Biochemist: The target is an SDR family oxidoreductase from the Terrabacteria group.

Target sequence: MPSAYFVTAALIPGMVKHGSGSIINISSMSGKIGMPGGAAYGATKAALSSMTQSWAAELADAGIRVNAVAPGPVYTAVQDPSVTAAIGDSTALKRAAQPEEIADSIAFLASDRASYITGAILSVDGGRTAI

Starting minibinder: QYYTADDGEPIYDPDDKNGTIVIIPSDLNGGPPVIYRPKKDDDDDKVYELTVVFKDENGNPVEIKVRLRPDDLQ

Computed backbone of the complex, before any changes:
Amino acid sequence: MPSAYFVTAALIPGMVKHGSGSIINISSMSGKIGMPGGAAYGATKAALSSMTQSWAAELADAGIRVNAVAPGPVYTAVQDPSVTAAIGDSTALKRAAQPEEIADSIAFLASDRASYITGAILSVDGGRTAI
Amino acid sequence: QYYTADDGEPIYDPDDKNGTIVIIPSDLNGGPPVIYRPKKDDDDDKVYELTVVFKDENGNPVEIKVRLRPDDLQ
Repeated sequence: MPSAYFVTAALIPGMVKHGSGSIINISSMSGKIGMPGGAAYGATKAALSSMTQSWAAELADAGIRVNAVAPGPVYTAVQDPSVTAAIGDSTALKRAAQPEEIADSIAFLASDRASYITGAILSVDGGRTAI
Repeated sequence: QYYTADDGEPIYDPDDKNGTIVIIPSDLNGGPPVIYRPKKDDDDDKVYELTVVFKDENGNPVEIKVRLRPDDLQ
């Protein structure tokens, strides 16, 4: 199976023909700051952030915006919530995010309320990468 | 070799001026991106809920529900 990157690239010509579109990549705070044990994951997410900027520059004339969210710690059904909460203690807000808080940021970037936002890597991490 | 809208479904309908095409790439191994396209019948107050899964640094899936309205995508 092609990676999600190559599948997304194959859809770009149709978006150009449509004349509007929004691509929202999912990066990570690990792509912005060093995290122990996360070198490969972090490098992948930093590369995705760079690709976001390149696509934003390439597709702007076609009316397509390209952005990313960079989440911090998020509660999930499969991870012990006490582990997630402990990681959340390192954020400025002193908590992890609910999944809805990441989803709402993606929905905003997709909406026409974000019409002047392209090439942005939006930290959604409780301020972790600001401190 | 590449996925395109011409695989039986055009991405763009020139008669449909509502909204925009939204693509949220998935981290799932070889899984498709989550795509929303406007349709002619999307004039109502529908809220489309898109399930997006990405993986954290430990490989654990994070599932989120992105809620989009056609009127928000003008």

All structures and binding outcomes here are predicted rather than measured.

What happens with binder Gln74 to His?

Structural biologist: This loop residue grazes target Asp112. Predicted binding is unchanged, and histidine makes the same marginal contact. The starting sequence remains the working design.

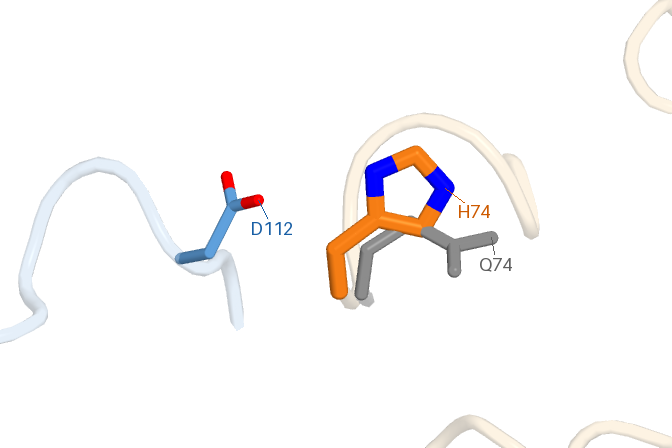
Gln74 to His beside target Asp112, with the old side chain gray, the new one orange and target residues blue. In every panel, a dashed line is a polar contact in that particular model; the text follows the consensus of the predictions, so the two can differ.

Biochemist: And binder Val66 to Ile?

Structural biologist: Val66, on the fourth strand, rests against target helix residues Ala103, Ile106 and Ala107. Expected binding is about the same, so valine stays. Isoleucine meets the same patch, which apparently tolerates an extra carbon.

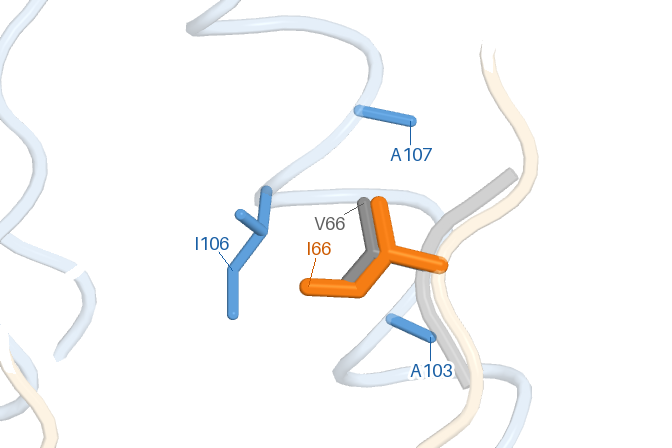
Val66 to Ile with target Ala103, Ile106 and Ala107.

Biochemist: What about binder Tyr12 to Phe, Ile21 to Val and Leu28 to Asp?

Structural biologist: Loop residue Tyr12 contacts target Lys17 and His18, first-strand Ile21 brushes target Ser22, and Leu28 has no stable partner. Predicted binding is improved, making this the working design. Phe12 adds target Gly14, and Val21 meets target Ala110. A closer nonpolar fit may help, though no replacement is isolated.

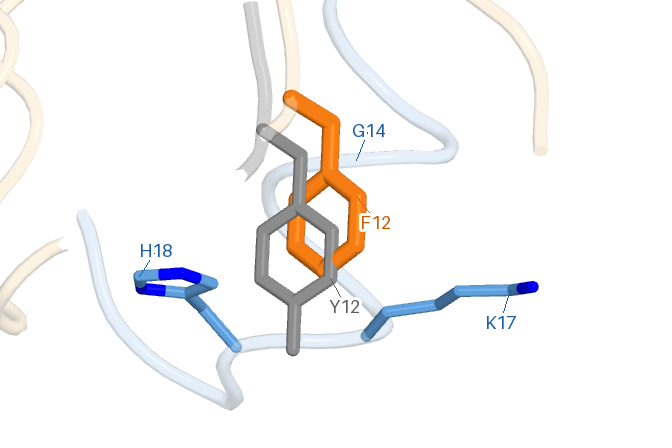
Tyr12 to Phe, overlaid on the new pose, with target Gly14, Lys17 and His18.

Biochemist: Next, binder Phe12 to Ile, Asn58 to Gly and Ile64 to Arg?

Structural biologist: Phe12 has those helix contacts, Asn58 skims target Gly31, Gln79 and Ile87, and fourth-strand Ile64 lies against target Pro99, Ile102 and Ala103. This variant is expected to be a much weaker binder. No reliable placement emerges, perhaps because charged arginine suits that nonpolar patch poorly.

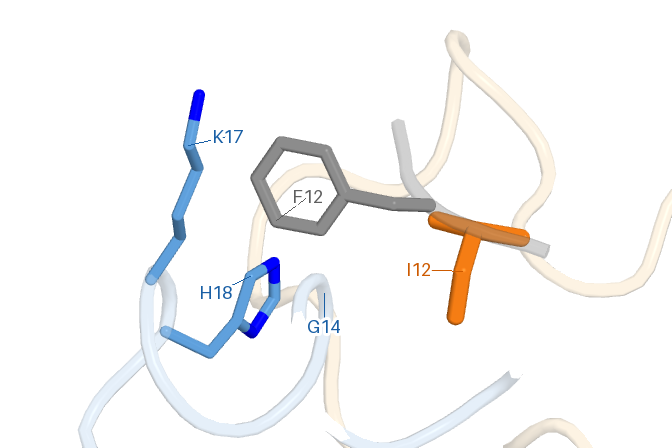
Phe12 to Ile, overlaid on the earlier pose, with target Gly14, Lys17 and His18.

Biochemist: How does binder Ile11 to Val fare?

Structural biologist: Ile11 reaches target Leu11 from a loop. Predicted binding holds level, and isoleucine stays. Valine loses the contact, suggesting it contributes little.

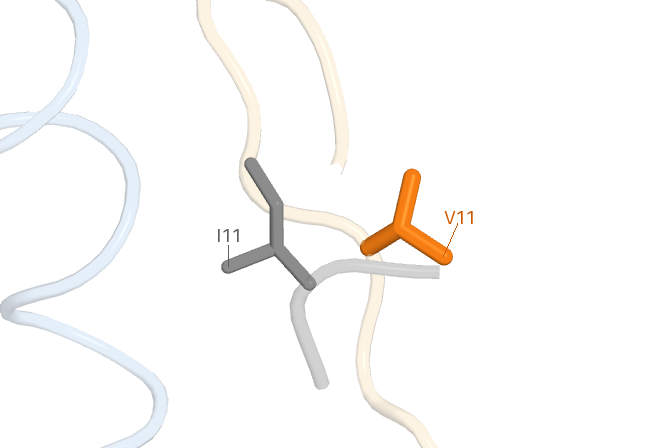
Ile11 to Val, overlaid on the new pose.

Biochemist: And binder Glu57 to His, Asn58 to Gln and Val62 to Asp?

Structural biologist: Loop residue Glu57 forms a salt bridge with target Arg128, Asn58 makes glancing contacts, and fourth-strand Val62 meets target Val74 and Thr76. Predicted binding is greatly reduced, and the binder cannot be placed confidently. Removing the charge pair or putting a carboxylate against valine could each be costly.

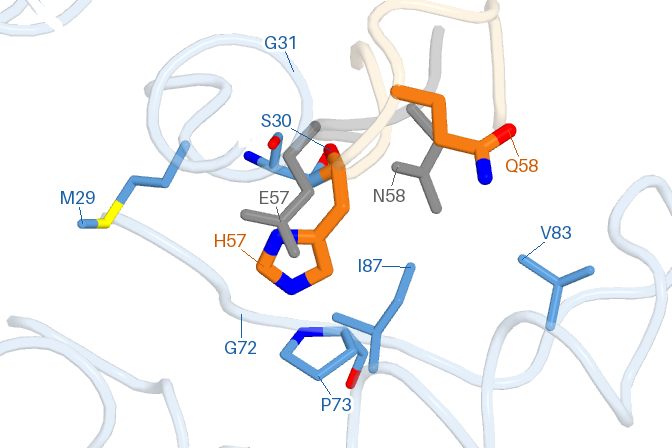
Glu57 to His and Asn58 to Gln near target Ser30, Gly31 and Ile87.

Biochemist: What of binder Ile35 to Val, Phe54 to Val and Glu57 to Arg?

Structural biologist: Second-strand Ile35 touches target Leu11, third-strand Phe54 covers target Ile26, Pro71 and Ile102, and Glu57 pairs with target Arg128. A far weaker binder is expected. The binder shifts: Val35 keeps its partner, Val54 meets target Ile26 and Met29, and the salt bridge disappears. Ring loss and charge reversal are both plausible causes.

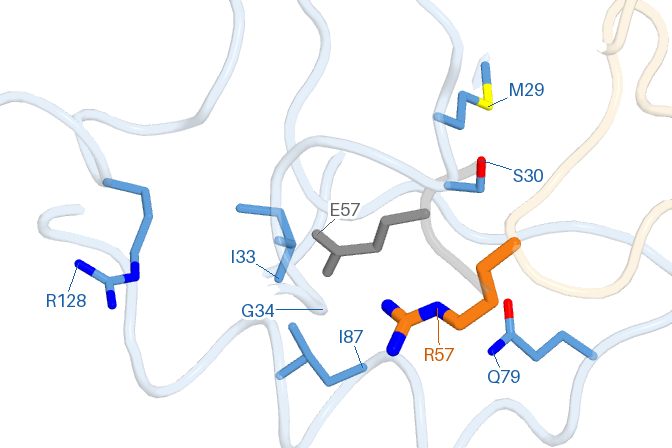
Glu57 to Arg with target Ser30, Ile87 and Arg128.

Biochemist: Binder Gln1 to Leu, Ile35 to Ser and Lys65 to Leu?

Structural biologist: Gln1 and Lys65 only brush target Lys17 and Ala103 respectively, while Ile35 leans on target Leu11. Predicted binding is sharply reduced. Both leucines make marginal contacts, and binder Ser35 and Ile11 both lose target Leu11. Small, polar serine probably covers it poorly.

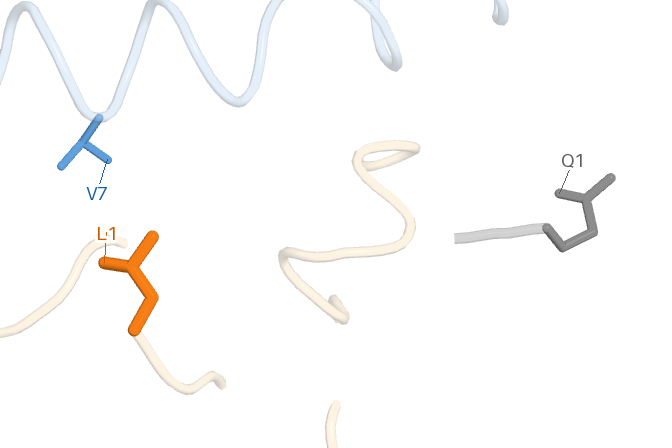
Gln1 to Leu, overlaid on the new pose, with target Val7.

Biochemist: How about binder Asn18 to Val, Ile24 to Glu and Glu63 to Lys?

Structural biologist: Asn18 contacts target Ser20, and Glu63 grazes target Pro99. Binder Ile24, on the first strand, pairs its backbone with target Ile24 and Ile26 and nestles among target Thr8, Ile23, Asn25 and Trp55. Expected binding is much weaker. The binder moves, Val18 meets target Met15, and Glu24 loses the pairing, possibly because charge is hard to bury there.

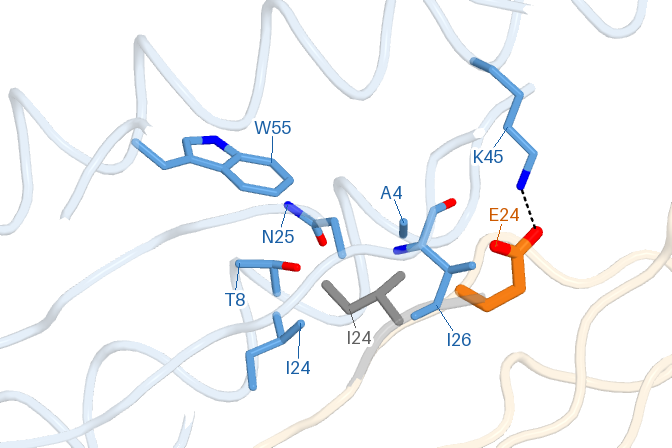
Ile24 to Glu with target Thr8, Asn25, Ile26 and Trp55.

Biochemist: And binder Asp71 to Glu?

Structural biologist: This loop residue just reaches target Asp112. Predicted binding is unaltered, so aspartate stays. Glutamate keeps both the charge and the faint contact.

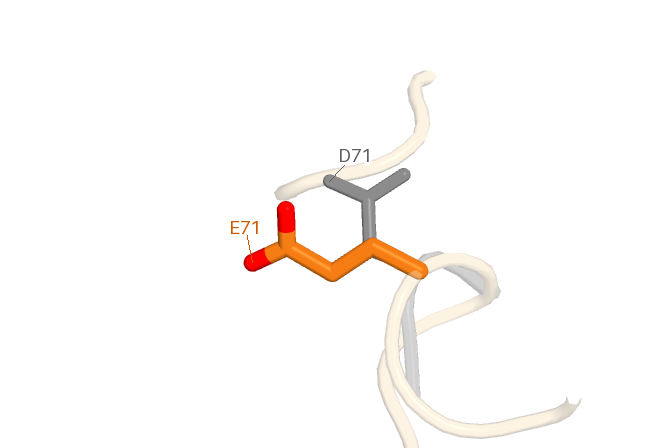
Asp71 to Glu on the binder.

Biochemist: What follows from binder Val22 to Pro, Pro33 to Met and Phe54 to Trp?

Structural biologist: Val22 pairs its backbone with target Ser22 and Ile24 and touches target Leu11, Met15 and Ile23. Pro33 meets target Ala4 and Val7, while Phe54 covers the patch around target Pro71. Predicted binding is greatly reduced. In a shifted arrangement, Pro22 disengages, Met33 pairs with target Ile24, and Trp54 retains target Ile26 and Pro71. Proline lacks an amide hydrogen, which likely disrupts the original strand pairing.

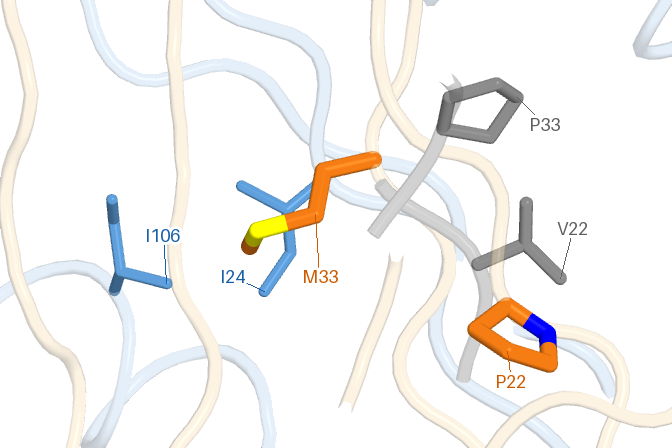
Pro33 to Met and Val22 to Pro, overlaid on the new pose, with target Ile24 and Ile106.

Biochemist: Binder Ile23 to Phe, Asp27 to Glu and Val66 to Ala?

Structural biologist: Binder Ile23 sits against target Ile26 and Ile106, Asp27 lacks a steady partner, and Val66 covers its helix patch. The variant is expected to be a far weaker binder. Phe23 now pairs with target Ser22 and Ile24, Glu27 bridges to target Lys45, and Ala66 scarcely reaches the helix. The strand seems to slip, perhaps through added bulk at one site and lost bulk at another.

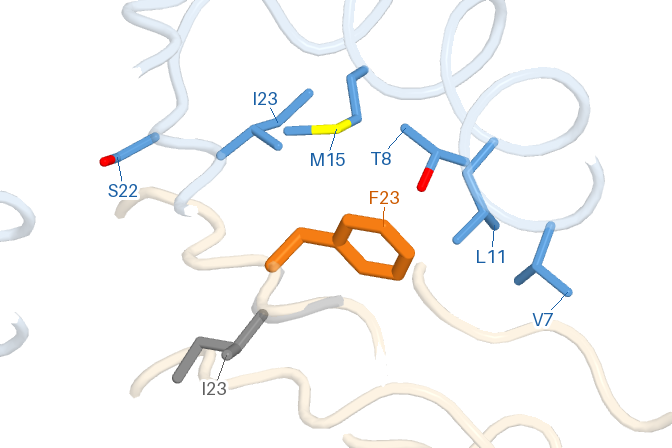
Ile23 to Phe, overlaid on the new pose, with target Thr8, Leu11, Met15 and Ile23.

Biochemist: What about binder Ile24 to Arg?

Structural biologist: That isoleucine lies among target Thr8, Ile23, Asn25 and Trp55. Predicted binding is reduced. Arginine keeps the backbone pairing and hydrogen-bonds to target Thr8 and Asn25, but loses target Ile23. The polar bonds apparently do not repay the lost hydrophobic fit.

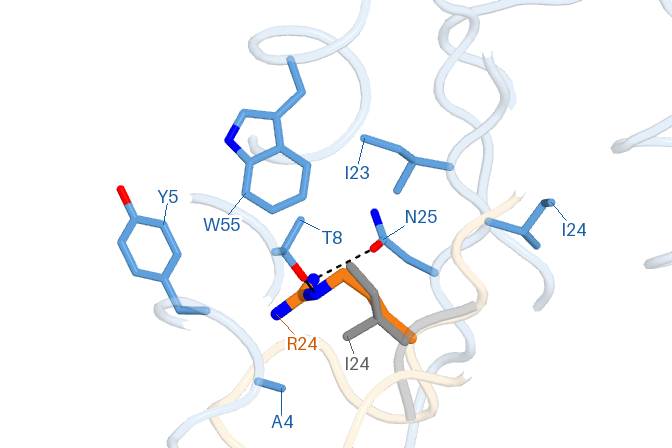
Ile24 to Arg with target Thr8, Ile23, Asn25 and Trp55.

Biochemist: And binder Ser26 to Val, Arg37 to Gln and Phe54 to Tyr?

Structural biologist: Ser26 bonds through its backbone to target Ile26, Arg37 has no lasting contact, and Phe54 touches target Ile26, Pro71 and Ile102. This is expected to be a stronger binder and becomes the working design. Val26 adds target Asn25, Ser27 and Met51, Gln37 stays unengaged, and Tyr54 keeps target Ile26 and Pro71. Valine's extra packing may explain the gain, but it is not tested alone.

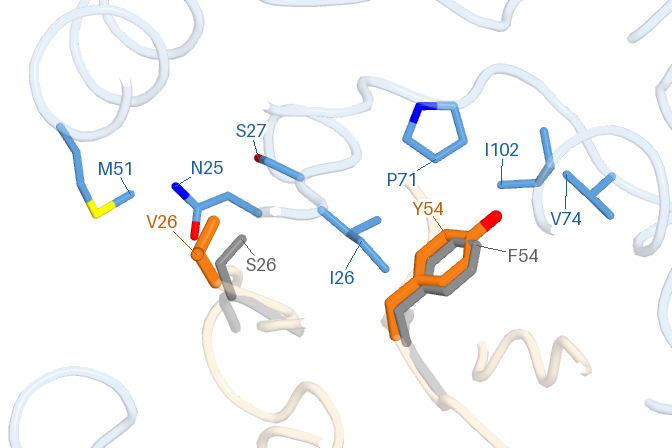
Ser26 to Val and Phe54 to Tyr with target Asn25, Ile26, Ser27, Met51 and Pro71.

Biochemist: Binder Asn29 to Gly?

Structural biologist: Asn29 sits in a loop without a consistent target contact. Predicted binding is improved, and the working design takes the replacement. Glycine has no partner either, so contacts do not explain this.

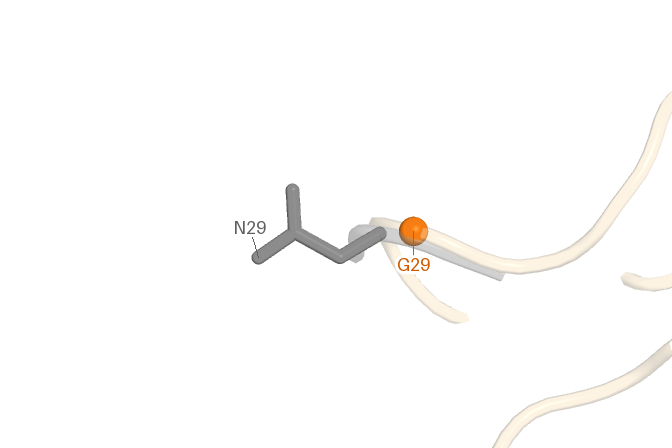
Asn29 to Gly on the binder.

Biochemist: How about binder Tyr3 to Leu, Pro10 to Phe and Asp28 to Trp?

Structural biologist: None of these loop residues steadily engages the target. Predicted binding is greatly reduced. Trp28 reaches target Ala4, but contacts with target Ser20 and a hydrogen bond to target Ser27 vanish. Altered loop shapes might be responsible.

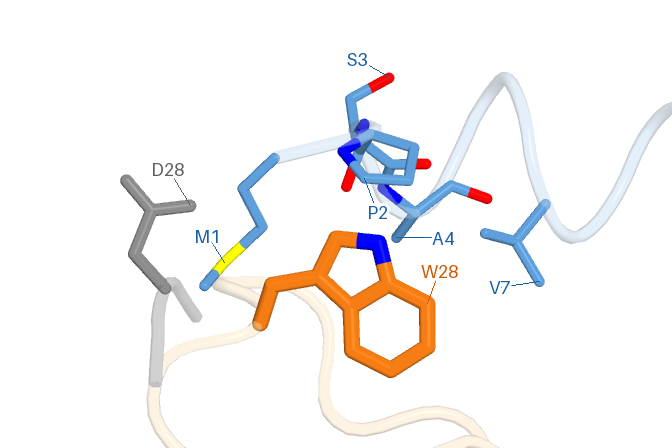
Asp28 to Trp, overlaid on the new pose, near target Ala4 and Val7.

Biochemist: And binder Asp13 to Glu, Asn58 to Leu and Val66 to Ser?

Structural biologist: Asp13 brushes target His18, Asn58 skims target Gln79 and Ile87, and Val66 rests on its helix patch. A much weaker binder is predicted. The binder shifts, Glu13 and Leu58 engage little, and Ser66 trades packing for a hydrogen bond to the backbone of target Ala103. As with alanine, lost nonpolar coverage is a likely contributor.

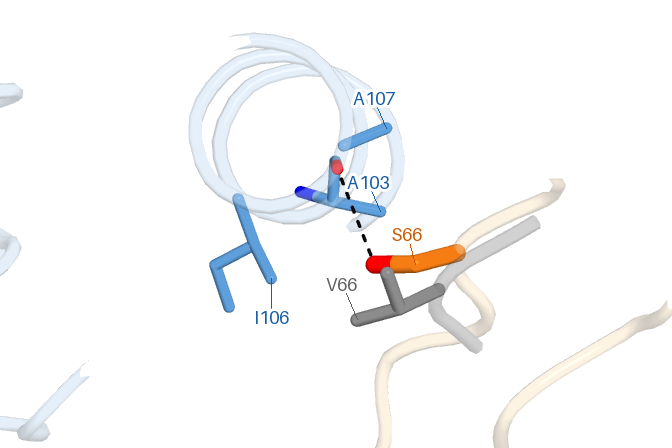
Val66 to Ser with target Ala103, Ile106 and Ala107.

Biochemist: Which design comes out best?

Structural biologist: The one carrying Tyr12 to Phe, Ile21 to Val, Ser26 to Val, Leu28 to Asp, Asn29 to Gly, Arg37 to Gln and Phe54 to Tyr. It is expected to be a far stronger binder than the start, with a confidently modelled interface.

Final sequence: QYYTADDGEPIFDPDDKNGTVVIIPVDDGGGPPVIYQPKKDDDDDKVYELTVVYKDENGNPVEIKVRLRPDDLQ

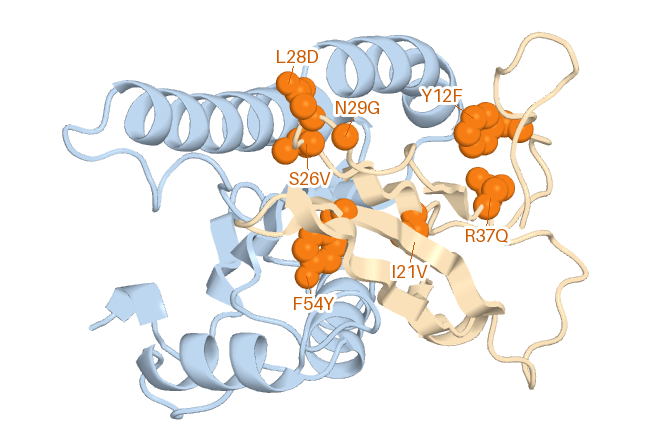
The final complex, with the target pale blue, the binder pale orange and changed side chains as orange spheres.

Biochemist: So what does this target want?

Structural biologist: The predictions favor backbone pairing between binder residues 20 to 26 and target residues 22 to 26, with branched hydrophobic side chains at binder Val21, Val22, Ile23, Ile24 and Val26. They also favor nonpolar coverage from binder Val62, Ile64 and valine or isoleucine at 66, with Ile35 against target Leu11. Binder Phe12 and phenylalanine or tyrosine at 54 supply aromatic packing, while Glu57 pairs with target Arg128 and glycine is preferred at binder position 29.

They disfavor charge at binder position 24. Judging only from combined replacements, they also argue against proline or extra bulk in the pairing strand, charge at 62 or 64, reversed charge at 57, and small or polar side chains at 35 and 66.